User: The target is a glycoside hydrolase family 19 catalytic domain-containing protein.

Target sequence: MGAGKYAKPLEDACIRFGITTPLQHAHFLAQVAHESDGFATATEYASGRAYEGRADLGNTKPGDGVRFKGRGLIQLTGRANYQAYSLDLYGDDRCVQNPAMVAQLPDAALAAGWFWKTHRLNELADQDSVVKVTRRINGGTNGLDDRTKRLAQAKKLIAALGDR

Starting minibinder: MSRNERRLIRRLARSSSPEIRRYARALRRYFRARDDPRSSRAERERALNRVARAFYRAAGDMPYEEFIRQQYLLFQLRRRLAA

The two are predicted to dock like this:
Amino acid sequence: MGAGKYAKPLEDACIRFGITTPLQHAHFLAQVAHESDGFATATEYASGRAYEGRADLGNTKPGDGVRFKGRGLIQLTGRANYQAYSLDLYGDDRCVQNPAMVAQLPDAALAAGWFWKTHRLNELADQDSVVKVTRRINGGTNGLDDRTKRLAQAKKLIAALGDR
Amino acid sequence: MSRNERRLIRRLARSSSPEIRRYARALRRYFRARDDPRSSRAERERALNRVARAFYRAAGDMPYEEFIRQQYLLFQLRRRLAA
Repeated sequence: MGAGKYAKPLEDACIRFGITTPLQHAHFLAQVAHESDGFATATEYASGRAYEGRADLGNTKPGDGVRFKGRGLIQLTGRANYQAYSLDLYGDDRCVQNPAMVAQLPDAALAAGWFWKTHRLNELADQDSVVKVTRRINGGTNGLDDRTKRLAQAKKLIAALGDR
Repeated sequence: MSRNERRLIRRLARSSSPEIRRYARALRRYFRARDDPRSSRAERERALNRVARAFYRAAGDMPYEEFIRQQYLLFQLRRRLAA
């Protein structure tokens, strides 16, 4: 049951974090579907050792790279992001103390909506720029072809539904 | 109901998944309530909530493209009803 368990949590995240227009929704779903491998996973396959010592991620304590590897539908990565998410959602550091919870519902979807809002991705989606959205999510263009294909599919659905 | 909406419901109703067929029936009921000038906003809201619950049950049986299509449809229907 790949995507089924995320259906309601994704809808709730869009409402909570202001992903409201058809174009914003199309961009959001394309990126989330890409980052989760078509909703097959909410935890990064790699160990996270590549993130050890990354100051830009706040990974300043030994083991932080492994501990705060990518989780959730948007692959939230790094101690700093886990801490900011935890504070905004819960008013405490529970997601720093238990990072595995970010791979579970509801946080797997909520973290995606939270990241989207916090990084102002609606503004880039409104420009209809999958390249700019991609760069803000992963710092580069990894997976741009797949993200572009998923976005094109969503846009066709928007056009078809809006005709009548 | 529009032609496109009738085509969608027929396609979903042919699914081998009982949950997808139940979703098709919930959608048909919502569209009929929406199109009936006698129906109240509350009746339309209740019907759309039934569509949502049926979708959540059926989503795991949907191929990826169908899931995206129906996720987006539900989002759009909720926005139109709220307006």

Model: Every structure and binding outcome here comes from computation, not from experimental measurement.

User: What happens if the binder changes tyrosine 72 to phenylalanine and leucine 73 to glutamate?

Model: Tyr72 rests against the target's Pro22, His25, Ile158 and Leu161, and Leu73 also touches Leu161. The mutant is a far poorer predicted binder, with no reliable pose. Losing the hydroxyl or putting a charge beside a hydrophobic residue could be responsible. The starting design stays the reference.

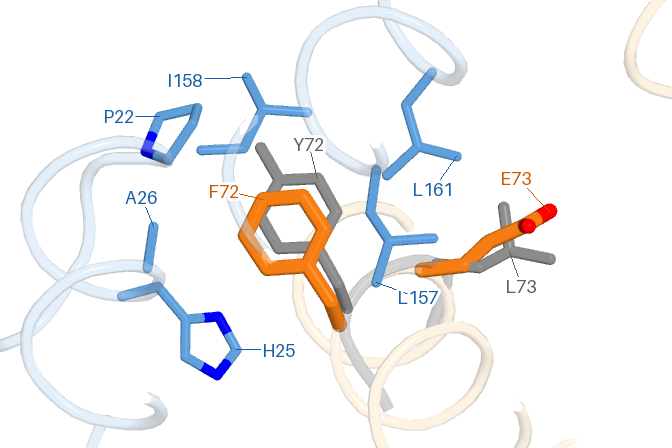
Tyrosine 72 to phenylalanine and leucine 73 to glutamate near target His25 and Leu161, with old side chains gray, new ones orange and target residues blue. Here and below, any dashes link polar atoms that lie close in one sampled model; the text follows the consensus of the predictions, so the two can differ.

User: What about alanine 59 to valine with glutamate 65 to methionine?

Model: Ala59, in the binder's third helix, touches target Gly4, while Glu65, in the fourth, hydrogen-bonds to target Gln153. These mutations are predicted to diminish binding sharply, and no trustworthy placement emerges. Valine may crowd a close approach, and methionine is a weak hydrogen-bond partner.

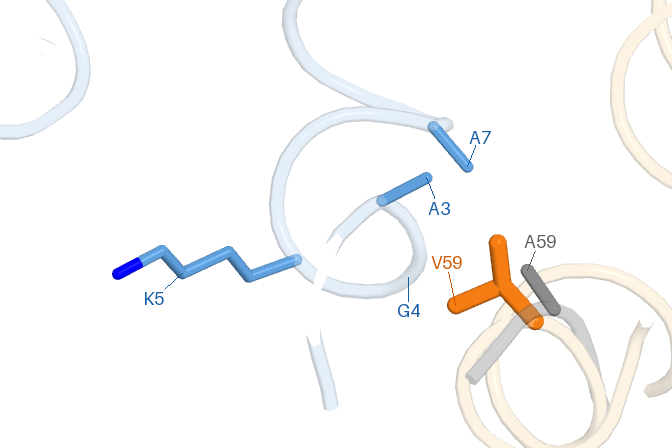
Alanine 59 to valine, overlaid on the reference pose near target Gly4 and Ala7.

User: And arginine 78 to leucine with arginine 80 to alanine?

Model: Arg78 forms a salt bridge with target Glu11, whereas Arg80 only grazes the target's Leu161 and Gly162. Predicted binding is greatly diminished, leaving the pose uncertain. The likelier cause is that leucine cannot pair with an acid.

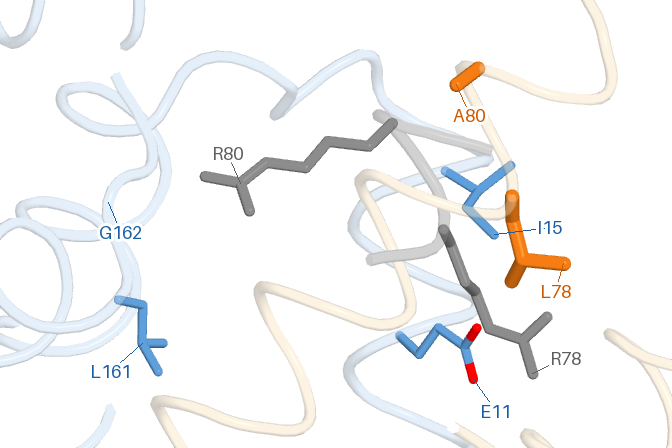
Arginine 78 to leucine and arginine 80 to alanine, with target Glu11, Leu161 and Gly162.

User: How does tyrosine 64 to tryptophan fare with glutamate 65 to aspartate?

Model: Tyr64 lies on the target's Ala33 and Phe39 and hydrogen-bonds to its Arg150; Glu65 reaches target Gln153. This is a much poorer predicted binder, without a dependable pose. Tryptophan may be too bulky, or aspartate too short.

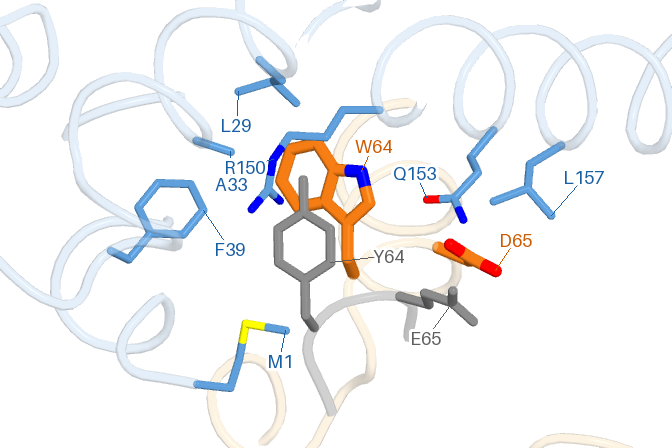
Tyrosine 64 to tryptophan and glutamate 65 to aspartate, near target Phe39, Arg150 and Gln153.

User: What of leucine 8 to isoleucine and glutamine 71 to leucine?

Model: Leu8, in the first helix, has no lasting contact with the target, and Gln71 hydrogen-bonds to the backbone of target Ala7. The pair is predicted to boost binding greatly, so this mutant becomes the reference. Leu71 meets target Leu29, Ile8 brushes target Leu161, and Phe75 trades target Thr20 for Glu11. Burying a nonpolar side chain at 71 plausibly outweighs the lost hydrogen bond, although neither mutation is tested alone.

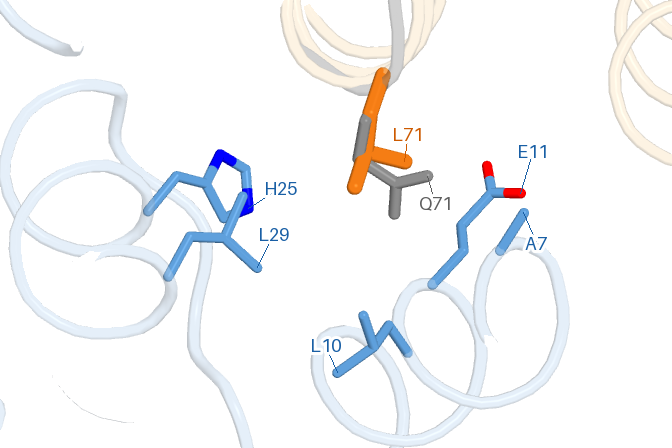
Glutamine 71 to leucine among target Ala7, Leu10, Glu11 and Leu29.

User: Suppose we change asparagine 4 to serine and tyrosine 64 to aspartate.

Model: Asn4 hydrogen-bonds to the backbone of target Ala160. Tyr64 covers the target's Ala33, Gly38 and Phe39 and bonds to its Arg150. The result is a far poorer predicted binder. Ser4 keeps the hydrogen bond and Asp64 forms a salt bridge with Arg150, but Asp64 loses Ala33 and Phe39, and Leu71 slips from target Leu29 to Ala7. In this setting, the charge pair may not repay the lost packing.

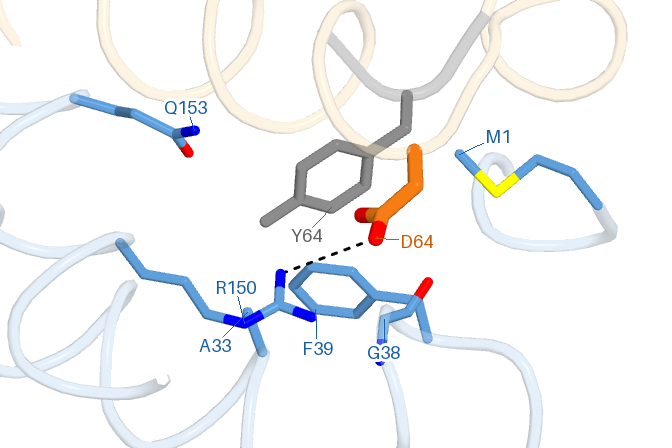
Tyrosine 64 to aspartate beside target Gly38, Phe39 and Arg150.

User: What does tyrosine 64 to proline do with tyrosine 72 to arginine?

Model: Tyr64 has those same contacts, and Tyr72 now nestles among the target's His25, Ala26, Leu29, Ala154 and Ile158. Together they are predicted to diminish binding severely, and the complex cannot be placed with confidence. Proline offers Arg150 no polar partner, and arginine probably suits the largely nonpolar site around 72 badly.

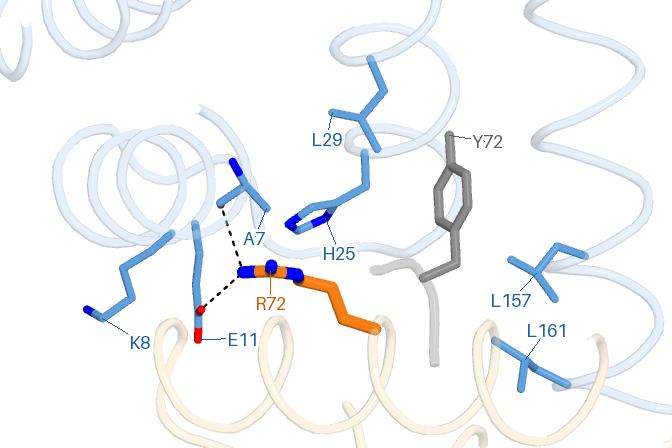
Tyrosine 72 to arginine, with target His25, Leu29 and Leu161.

User: And leucine 73 to methionine with leucine 74 to asparagine?

Model: Leu73 leans on target Leu161, and Leu74 on target Glu11. This mutant is a much poorer predicted binder. Met73 keeps its contact, but Asn74 has no consistent partner. That casts suspicion on asparagine, which covers less surface and is less favorable in a helix.

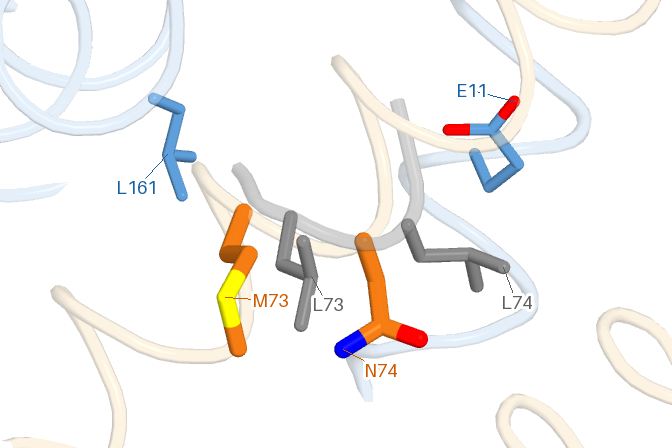
Leucine 73 to methionine and leucine 74 to asparagine, with target Glu11 and Leu161.

User: How about tyrosine 56 to phenylalanine and phenylalanine 67 to tyrosine?

Model: Tyr56 lies along the target's Ala7 and Lys8 and hydrogen-bonds to its Glu11. Phe67 sits against the target's Ala3, Ala7 and Phe39. The swap is predicted to diminish binding heavily and gives no credible pose. It removes a bonding hydroxyl and adds one in nonpolar surroundings, and either could hurt.

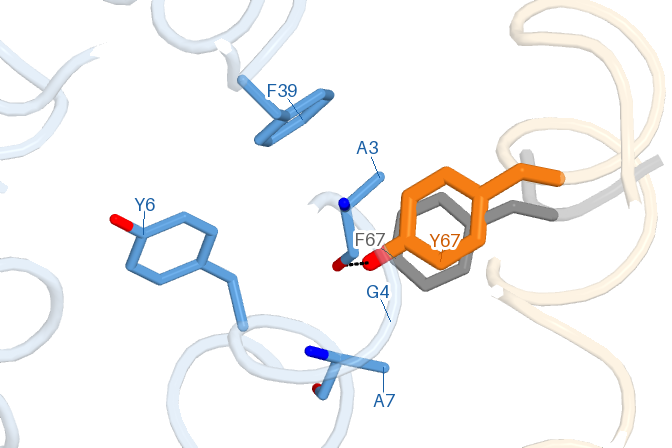
Phenylalanine 67 to tyrosine near target Ala3, Ala7 and Phe39.

User: What if tyrosine 64 to aspartate comes with arginine 69 to alanine?

Model: Tyr64 still spans the target's Ala33, Gly38, Phe39 and Arg150, and Arg69 rests on target Leu157. This is a better predicted binder and the new reference. The binder shifts: Ala69 touches the target's Leu157 and Ile158, Asp64 keeps Gly38 and Phe39, and both Asp64 and Glu65 form salt bridges with Arg150. Ile8 settles onto target Leu161, though a few other contacts go. Since Asp64 fared badly alongside Ser4, its value seems to depend on context; the small alanine may allow a fit that brings both acids to Arg150.

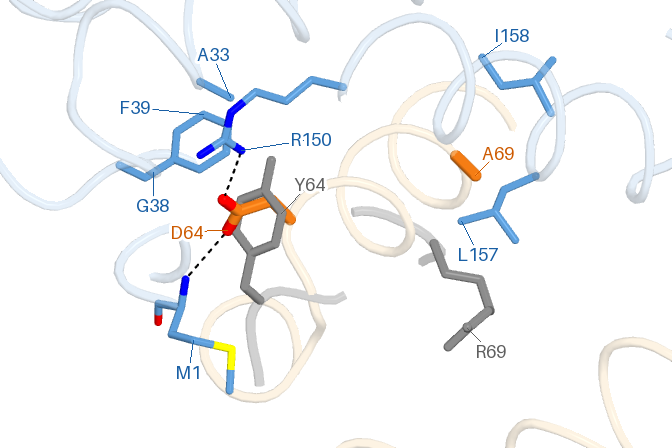
Tyrosine 64 to aspartate and arginine 69 to alanine, with target Phe39, Arg150, Leu157 and Ile158.

User: What comes of proline 63 to alanine and arginine 78 to histidine?

Model: Pro63, in the loop before the fourth helix, makes no regular target contact, while Arg78 pairs with target Glu11. Predicted binding falls steeply, and no convincing pose remains. Histidine is shorter and mostly neutral, so, like leucine, it probably cannot sustain the salt bridge. Losing proline may also loosen the loop.

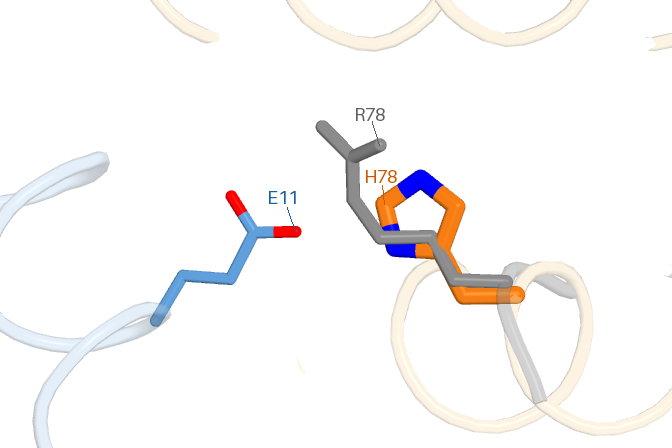
Arginine 78 to histidine, overlaid on the reference pose beside target Glu11.

User: And asparagine 4 to serine with phenylalanine 75 to methionine?

Model: Asn4 now touches target Gly162, and Phe75 contacts the target's Ile15, Thr20 and His25. The mutations are predicted to boost binding, and both enter the reference. Ser4 only skims the target, while Met75 lies on its Glu11 and Cys14. Target His25 gains backbone-involving hydrogen bonds with Ile68 and Tyr72, plus a contact with Leu71, which leaves target Leu29. Flexible methionine may give the helix room to settle against His25, though serine's share is unknown.

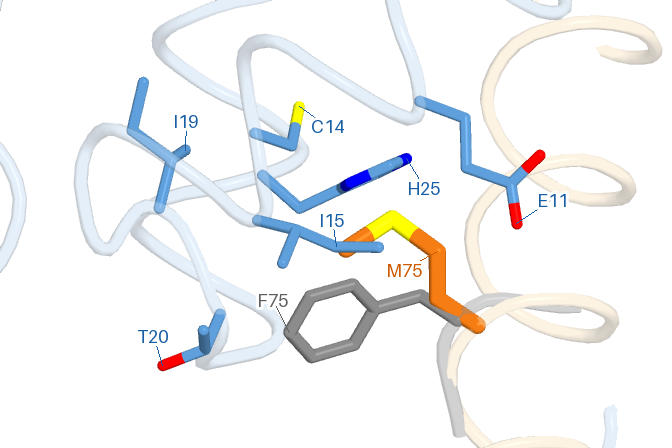
Phenylalanine 75 to methionine, with target Glu11, Cys14, Ile15 and His25.

User: What about tyrosine 56 to serine and glutamate 66 to tyrosine?

Model: Tyr56 retains its contacts with the target's Ala7, Lys8 and Glu11, while Glu66 hardly reaches target Leu157. The mutant is a poorer predicted binder. Tyr66 gains packing on Leu157, but Ser56 merely brushes the target's Gly4 and Ala7. The new contact apparently cannot make up for the lost ring and hydrogen bond to Glu11.

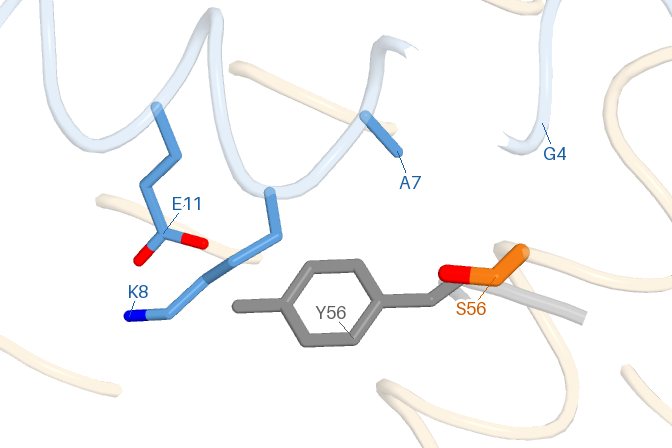
Tyrosine 56 to serine near target Ala7, Lys8 and Glu11.

User: How does phenylalanine 67 to tyrosine do with leucine 77 to aspartate?

Model: Phe67 is surrounded by the target's Ala3, Ala7, Leu10 and Phe39; Leu77 has no stable target partner. A large drop in binding is predicted. Tyr67 keeps the same neighbors and Asp77 gains a salt bridge to target Arg164, while Arg78 loses its packing on target Glu11. The contacts explain this only partly. Burying a hydroxyl may be costly, or aspartate may weaken the helix.

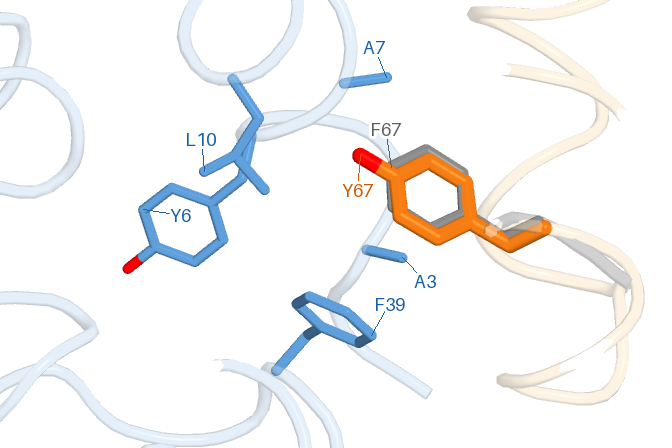
Phenylalanine 67 to tyrosine among target Ala3, Ala7, Leu10 and Phe39.

User: And serine 4 to threonine with phenylalanine 31 to leucine?

Model: Ser4 lightly touches the target's Ala160, Leu161 and Gly162, and Phe31, in the second helix, has no persistent target contact. Predicted binding is essentially unchanged, so the reference stands. Thr4 rests on Leu161 and Leu31 stays off the interface, suggesting that these peripheral positions tolerate modest changes.

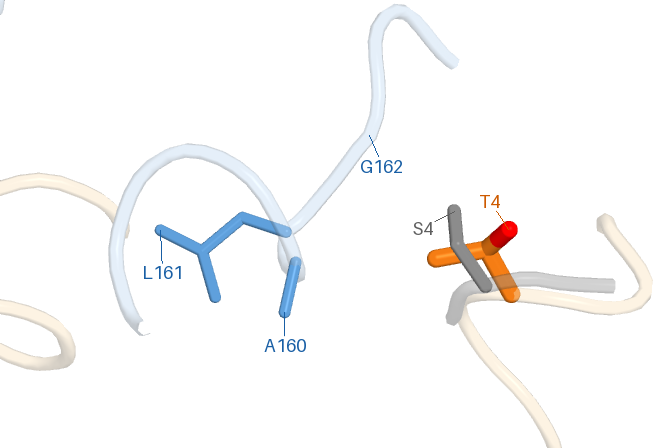
Serine 4 to threonine beside target Ala160, Leu161 and Gly162.

User: What happens with isoleucine 8 to leucine and alanine 69 to proline?

Model: Ile8 contacts target Leu161, and Ala69 fits against the target's Leu157 and Ile158. This pair makes a far poorer predicted binder. The pose moves, Leu8 loses its contact, and Pro69 only grazes the target's Gln153 and Leu157. Glu65 also lets go of target Arg150. Proline probably distorts the main binding helix.

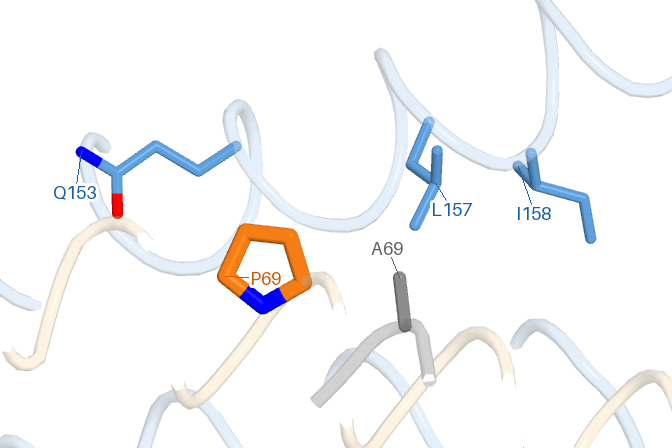
Alanine 69 to proline near target Gln153, Leu157 and Ile158.

User: What of aspartate 64 to serine and tyrosine 72 to leucine?

Model: Asp64 touches the target's Gly38 and Phe39 and pairs with its Arg150. Tyr72 lies against the target's Pro22, His25 and Ile158. These mutations are predicted to diminish binding greatly. The binder shifts, and both salt bridges to Arg150 disappear. Leu72 keeps His25 and Ile158 and adds the target's Ala154 and Leu157, but loses Pro22 and the backbone hydrogen bond to His25. Both the missing charge and the missing ring could contribute.

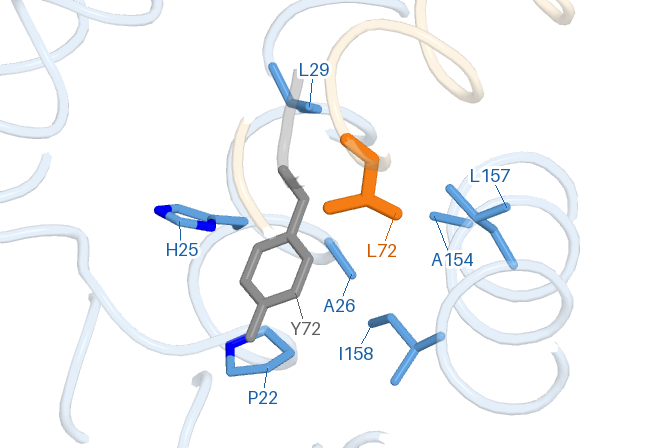
Tyrosine 72 to leucine among target Pro22, His25, Leu157 and Ile158.

User: And phenylalanine 31 to tyrosine with phenylalanine 67 to asparagine?

Model: Phe31 sits away from the interface, while Phe67 fills the patch formed by the target's Ala3, Ala7, Leu10 and Phe39. The mutant is a much poorer predicted binder, with no reliable placement. Small, polar asparagine probably leaves that hydrophobic patch poorly covered.

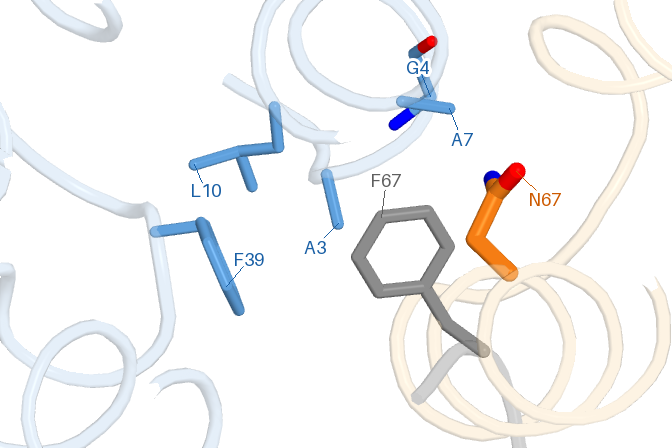
Phenylalanine 67 to asparagine, with target Ala3, Ala7, Leu10 and Phe39.

User: Which design is best overall?

Model: The reference carrying Ser4, Ile8, Asp64, Ala69, Leu71 and Met75 is a far better predicted binder than the start, and its interface is modelled with confidence.

Its sequence: MSRSERRIIRRLARSSSPEIRRYARALRRYFRARDDPRSSRAERERALNRVARAFYRAAGDMPDEEFIAQLYLLMQLRRRLAA

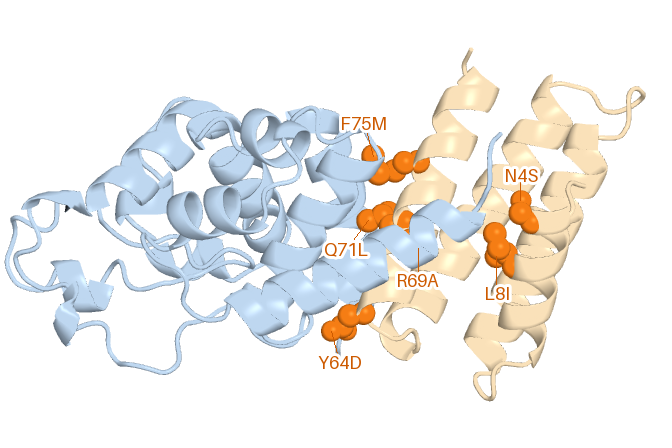
The whole final complex, with the target pale blue, the binder pale orange and side chains that differ from the start as orange spheres.

User: What does this target want from a binder?

Model: The predictions favor an unbroken fourth helix with a mostly nonpolar face and charged ends. In the middle, they favor Phe67 on the target's Ala7, Leu10 and Phe39, a small Ala69 against its Leu157 and Ile158, and Tyr72 by its Pro22 and His25. Hydrophobic Leu71, Leu74 and Met75 lie around target Glu11, while Leu73 and Ile8 cover target Leu161.

At one end, the acids Asp64 and Glu65 pair with target Arg150, an arrangement seen with alanine at 69. At the other, Arg78 pairs with target Glu11, which also accepts a hydrogen bond from Tyr56.

The predictions argue against polar groups at 67, 73 or 74, proline within the helix, and replacing Tyr56, Tyr72 or Arg78. Because every mutant carries two mutations, these single-position preferences remain inferences.